# Designing a minibinder for the hydrogenase chaperone HybE

The target is the [NiFe]-hydrogenase assembly chaperone HybE from an unclassified Neptuniibacter, or possibly one domain of it.

Target sequence: MDLLQQLKASYQEVALSMAELEFYNPALQVDVVEGSVLEGSCLAVLITPWCMNLILTPDEKADYDRAQVGSKKIVSLPSGSYEFLYAGSEALGAYGSCSLFSPMLEFADQEAAVLTAEEVLKAVLDNENCGKTDLQLAKEAQKREQQVRAEQASAVNAKTKDGLSRRKFMTAAFSDGS

Starting binder: QNLYEEALEAAKEYLKEYEGIEEISENAEIFFENAGPDSEILVIKMDGKKYIFFFEDGELVEVYIRDLNN

Here is the predicted structure of the unmutated complex.
């Protein structure tokens, strides 16, 4: 998608300015992992050294309405309801953004982040996951990645940090994040 | 008032107080996005510079300023 490549380029530029951020993960770099095309939209995952976001872009650049920037909207996907921020710029047009991970310190390298992103994209489109929270889905995706890596590294224990369990996926319960 | 309006007001106050900038240019490119569940990033490109504002829990916590040609 031309819009996804423009988004990636914009974040690569931002990342050059963010390298001094305390929770910046230097093992990672900006990437966009493309998912499925939905009715007039594309689902993708944005990876940055400080966060991972689920991205819902129109197939073609949408009008960018400044009055709506920063508002949140519930989007129904096969796996359930997700809360998306109205994000974008004049250059990119409007798109939806949903937070998955912040910070990114639990990811050992770019491959781990990309594999997790791929598992998230599969999970959000799987109606067998209906009723799970985005935190549950993200944890399951990370667990699958850790299982694959365990076959490669027999002596190394992978640990899930409490920080990942505190990341919120503010879908249907945003008015009360507990 | 939504998150963008609050972020933009905080950015305007910062620019006025610390950078001597009274108004954001009409032709400024503004970008607003999630940076975590309770975190946002606001990027303003204007006058040959890039201003990056990082917010946590609705409060401005970091500002980065770079020349666009660096």
């Amino acid at each position: 998608m031309d819009l996804l490549q423009q988004l990636k380029a914009s974040y690569q530029e931002v990342a050059l300015s963010m390298a001094e951020l305390e929770f910046y993960n230097p093992a990672l770099q900006v990437d966009v992992v493309e998912g499925s095309v939905l009715e007039g939209s594309c689902l993708a995952v944005l990876i940055t050294p400080w966060c991972m976001n689920l991205i819902l872009t129109p197939d073609e650049k949408a009008d960018y309405d400044r009055a709506q920037v920063g508002s949140k909207k519930i989007v129904s996907l096969p796996s359930g309801s997700y809360e998306f921020l109205y994000a974008g710029s004049e250059a990119l047009g409007a798109y939806g953004s949903c937070s998955l991970f912040s910070p990114m310190l639990e990811f050992a390298d770019q491959e781990a982040a990309v594999l997790t992103a791929e598992e998230v994209l599969k999970a959000v489109l799987d109606n067998e996951n209906c009723g799970k929270t985005d935190l549950q889905l993200a944890k399951e995706a990370q667990k699958r990645e850790q299982q694959v890596r365990a076959e490669q590294a027999s002596a190394v224990n992978a640990k899930t940090k409490d920080g990942l369990s505190r990341r919120k996926f503010m879908t249907a319960a945003f008015s009360d994040g507990s | 008032q939504n998150l963008y309006e609050e972020a933009l007001e905080a950015a305007k106050e910062y620019l006025k107080e610390y950078e001597g900038i009274e108004e954001i240019s009409e032709n400024a490119e503004i970008f607003f996005e999630n940076a975590g569940p309770d975190s946002e990033i606001l990027v303003i490109k204007m006058d040959g510079k890039k201003y990056i504002f990082f917010f946590e829990d609705g409060e401005l916590v970091e500002v980065y300023i770079r020349d666009l040609n660096n």

All structures and binding effects here are computed rather than measured, so they may be mistaken.

## Y4V/F32M

The binder's Tyr4 rests on target Val69, while its first-strand Phe32 lies against target Val69, Gly70 and Leu85 and pairs backbones with Gly88. Can valine and methionine replace these rings?

Predicted binding is reduced, and no reliable pose emerges. Lost aromatic packing may be responsible, though neither mutation can be blamed individually.

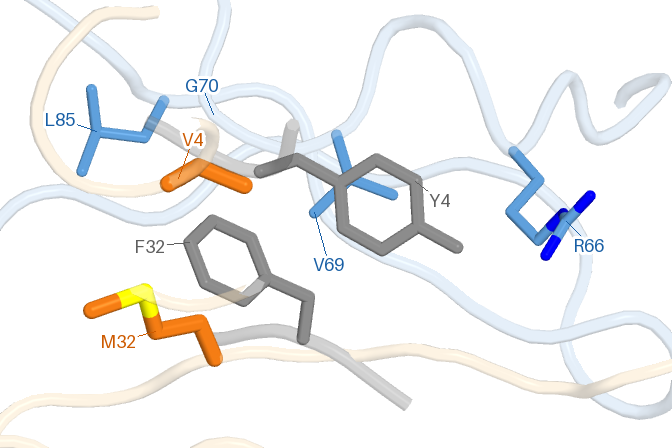
Y4V/F32M near target Val69, Gly70 and Leu85, with old side chains gray, new ones orange and target residues blue. In every panel, a dashed line is a polar contact in that particular model; only those that persist from model to model count as bonds in the text.

## I30T/F32S

The binder's Ile30 only grazes the target around Gly88 and Ser89. What happens when both it and Phe32 become small and polar?

Computed binding goes down, again without a trustworthy pose. Serine probably cannot cover the surface that phenylalanine did, but Thr30 may contribute. The starting design stays.

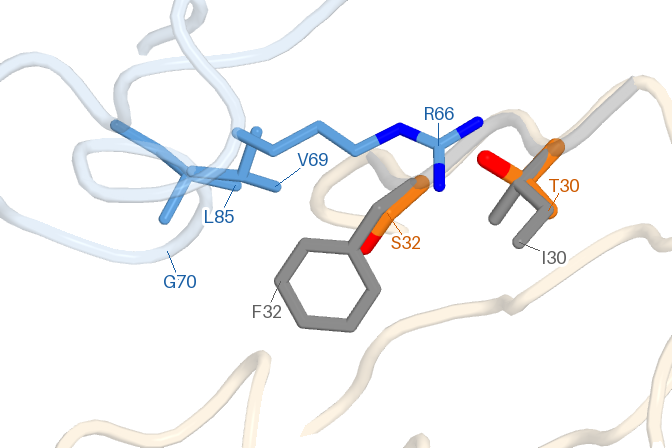
I30T/F32S overlaid on the earlier pose, near target Arg66, Val69, Gly70 and Leu85.

## N34Q/Y64M

The binder's Asn34 touches target Leu85 and hydrogen-bonds to Asn53 and Ser97. Its fourth-strand Tyr64 skims the target near Met18 and Leu21. How do a longer amide and a flexible hydrophobic chain fare?

They bring a large predicted gain and become the best design so far. Gln34 reaches the backbone of target Ser99, Met64 settles against target Leu21, and binder Leu3 forms a backbone hydrogen bond with target Gly70. Extra reach and closer packing could both help, so the credit is shared.

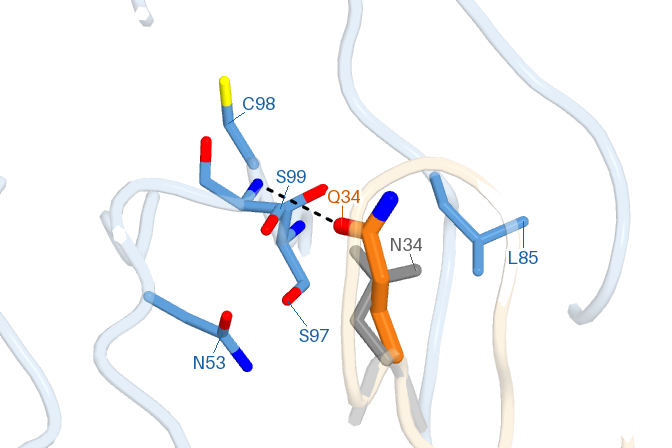
N34Q among target Asn53, Leu85, Ser97 and Ser99.

## A35S/G36Y

The binder's Ala35 hydrogen-bonds through its backbone to target Ser102, and its Gly36 brushes target Ser99 and Ser102. Is there room for serine and tyrosine?

The calculation strongly disfavors the pair and finds no dependable pose. A bulky ring replacing glycine may crowd the end of the strand, although the serine's effect is unknown.

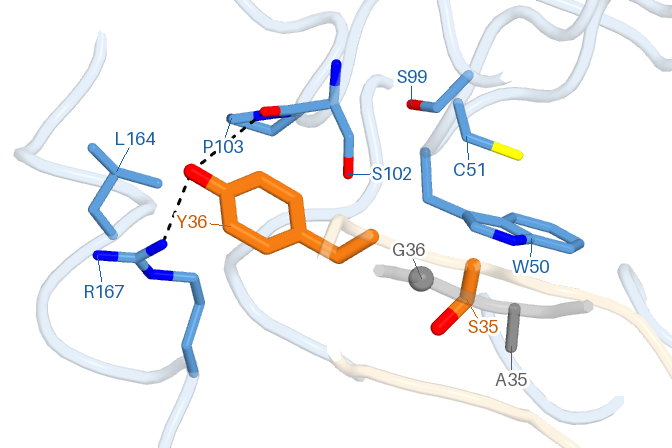
A35S/G36Y near target Trp50, Ser99, Ser102 and Pro103.

## N2T

The binder's Asn2, in a loop, hydrogen-bonds to the backbone of target Val69 and touches Gly70. Will another small polar residue serve?

Predicted affinity decreases sharply. Thr2 hardly meets the target, and binder Leu3 loses its backbone bond to target Gly70. Asparagine's amide seems to secure this whole segment.

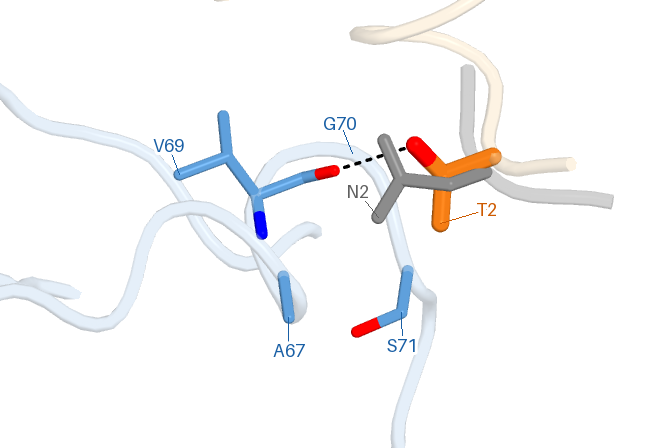
N2T beside target Ala67, Val69 and Gly70.

## F32L

The binder's Phe32 spans target Val69, Gly70 and Leu85. Is leucine, also hydrophobic, enough?

The result is a predicted loss. Leu32 keeps the backbone bond to target Gly88 and the packing on Val69, but leaves Gly70 and Leu85. This single mutation suggests that the ring's breadth matters.

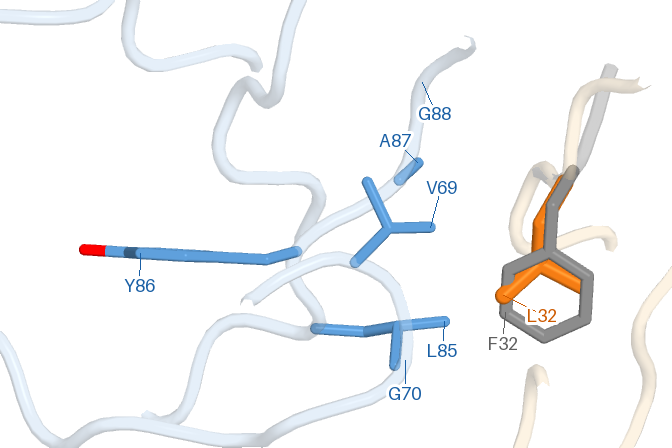
F32L near target Val69, Gly70, Leu85 and Gly88.

## G36T/P37T

The binder's Gly36 lies lightly against target Ser99 and Ser102, and its Pro37 rests on Ser99. What do two threonines do here?

Computed binding goes down steeply. Thr36 gains contacts with target Ser102 and Pro103, but the pose shifts and both binder positions 34 and 37 lose their packing on target Ser99. Glycine and proline may shape a turn that threonines cannot reproduce.

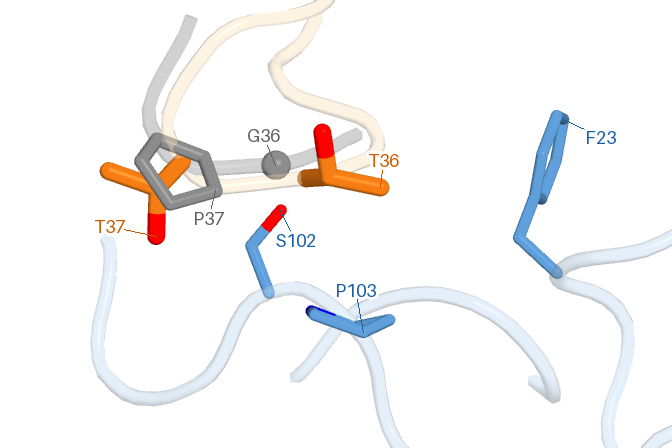
G36T/P37T near target Phe23, Ser102 and Pro103, with the old binder overlaid on the new pose.

## I41L

The binder's second-strand Ile41 makes only glancing contact with target Met18 and Trp50. Does moving its branch point matter?

Predicted binding is essentially unchanged, and Ile41 stays. Leu41 is similarly loose, near target Tyr11, Val14 and Trp50, which may explain the tolerance.

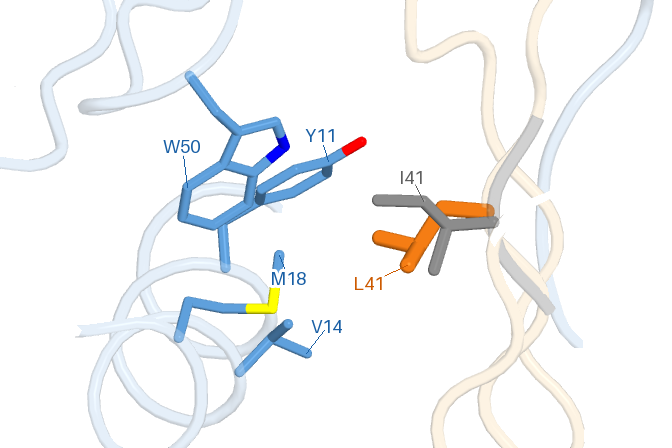
I41L near target Tyr11, Val14, Met18 and Trp50.

## F54W

The binder's third-strand Phe54 sits against target Met18 and Leu21. What does a larger ring do?

Computed binding holds about level, so Phe54 is kept. Trp54 still meets target Met18 and trades Leu21 for Phe23 and Trp50. This hydrophobic patch apparently accepts either ring.

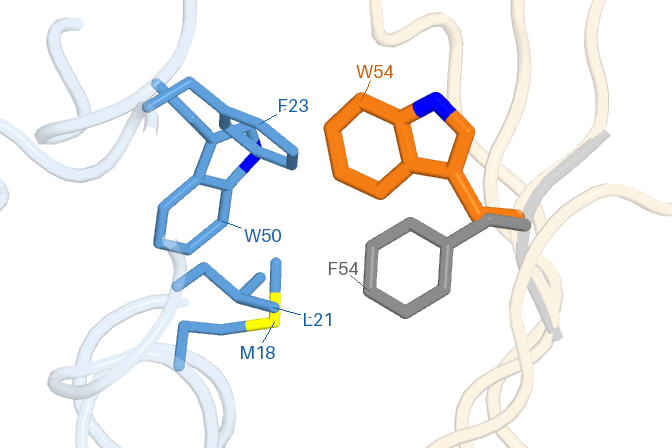
F54W among target Met18, Leu21, Phe23 and Trp50.

## N2M

Can methionine, long and nonpolar, stand in for binder Asn2 against target Val69 and Gly70?

A large predicted loss follows. Met2 finds no lasting contact, the pose moves, and binder Leu3 and Phe32 lose interactions with target Gly70. Methionine's side chain cannot donate a hydrogen bond, which probably leaves the loop unanchored.

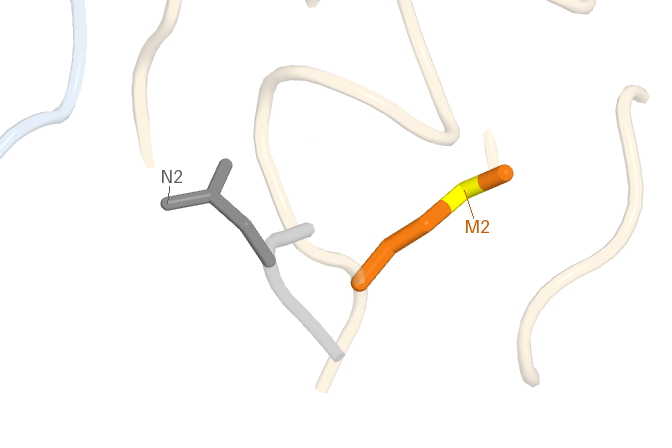
N2M, with the old binder overlaid on the new pose.

## N2Q

Glutamine keeps the amide with which binder Asn2 bonds to target Val69, one carbon farther out. How does that length suit the site?

Predicted binding is greatly reduced. Gln2 makes no stable contact, and binder Leu3 again loses target Gly70. Together, the three replacements suggest that the site needs an amide at asparagine's particular reach.

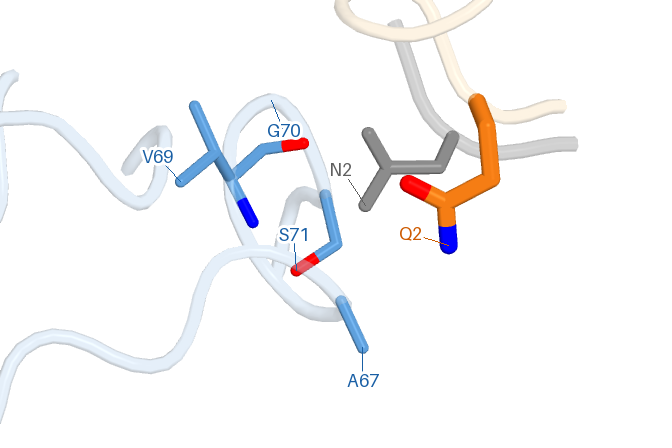
N2Q beside target Ala67, Val69 and Gly70.

## F54A

What if binder Phe54, which covers target Met18 and Leu21, is trimmed to alanine?

Predicted affinity decreases. Ala54 no longer holds any target contact, although binder Met64 picks up target Met18. Since tryptophan is tolerated, the position appears to need hydrophobic bulk.

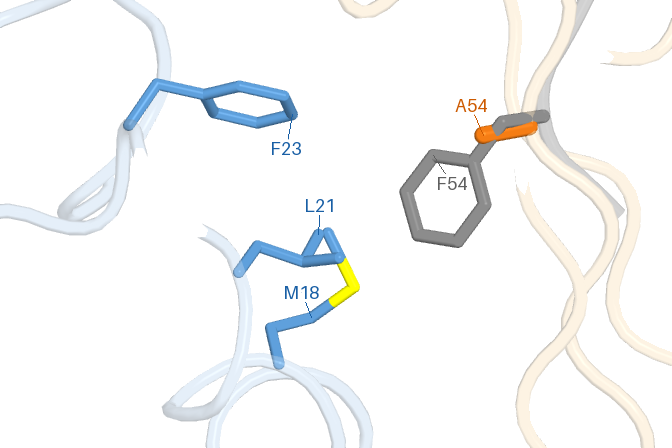
F54A near target Met18, Leu21 and Phe23.

## E33D

The binder's Glu33 lies against target Tyr11 and Tyr95 and hydrogen-bonds to Asn53, Tyr95 and Ser97. How does the same charge behave on a shorter chain?

Predicted binding is improved, making this the best design so far. Asp33 exchanges the bond to target Asn53 for one to Tyr11, keeps those to Tyr95 and Ser97, and touches Ala87. The shorter carboxylate probably fits these hydroxyl groups better. Binder Gln34 loses its bond to target Ser99, so that bond looks dispensable.

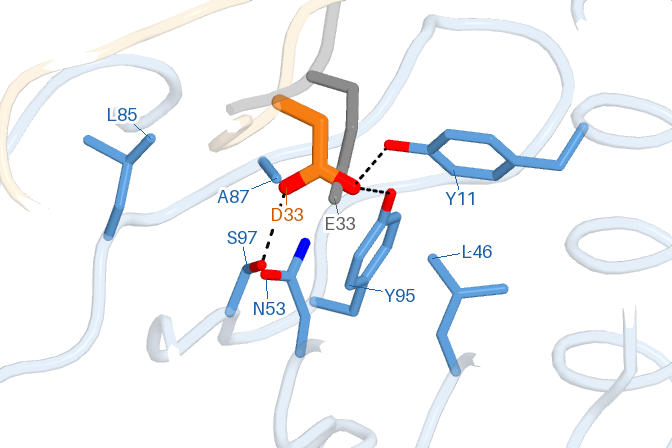
E33D among target Tyr11, Asn53, Ala87, Tyr95 and Ser97.

## F32V

The binder's Phe32 now rests on target Val69 and Gly70. Valine generally suits strands, but does it suit this one?

It is heavily disfavored by the calculation. Val32 retains target Val69 and the backbone bond to Gly88, but both it and binder Leu3 lose their packing on target Gly70. As with leucine, the side chain seems too small for the surface.

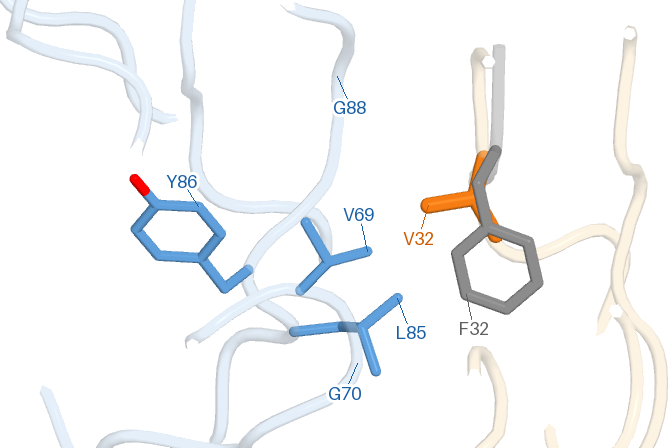
F32V near target Val69, Gly70, Leu85 and Gly88.

## K50Q

The binder's third-strand Lys50 hydrogen-bonds to target Ser17 and the backbone of Glu13. What happens with a neutral amide?

Predicted affinity increases, and the mutation is kept. Gln50 holds only target Ser17, but the pose shifts: binder Glu29 bonds to target Ser89 and Ala91, and binder Val43 meets target Val14. Meanwhile, binder Arg66 loses its salt bridge to target Glu20. The benefit may come from this repositioning, since the contact at position 50 does not explain it.

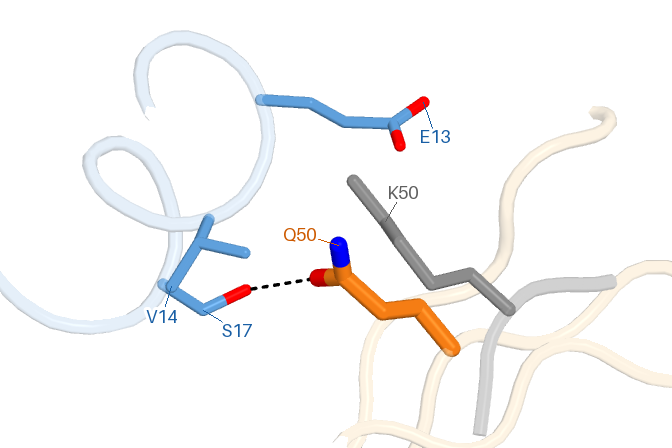
K50Q beside target Glu13, Val14 and Ser17.

## What HybE wants from a binder

The best design overall carries E33D/N34Q/K50Q/Y64M. Its predicted binding is far better than the start's, and its interface is modelled with confidence.

Final binder: QNLYEEALEAAKEYLKEYEGIEEISENAEIFFDQAGPDSEILVIKMDGKQYIFFFEDGELVEVMIRDLNN

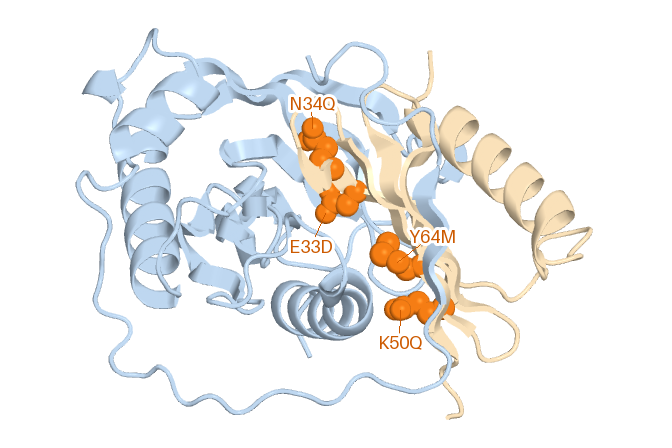
The final complex, with the target pale blue, the binder pale orange and mutated side chains as orange spheres.

The predictions favor an interface built around the binder's first strand. Phe31, never mutated, packs among target Leu7, Tyr11, Leu92 and Tyr95. Position 32 pairs backbones with target Gly88 and prefers a broad ring over Val69 and Gly70. Position 33 suits a short acid among the target's Tyr11, Tyr95 and Ser97 hydroxyls. Nearby, binder position 2 needs asparagine to hold the backbone of target Val69.

Along the target's helix, the calculation favors neutral glutamine at binder position 50, facing target Ser17, and an aromatic ring at 54, over target Met18. The binder's Gln34 and Met64 are favored as a pair, while position 41 accepts isoleucine or leucine.

The predictions argue against replacing binder Asn2 or shrinking its Phe32 or Phe54. They also caution against adding bulk around binder Gly36, though that evidence comes only from double mutations.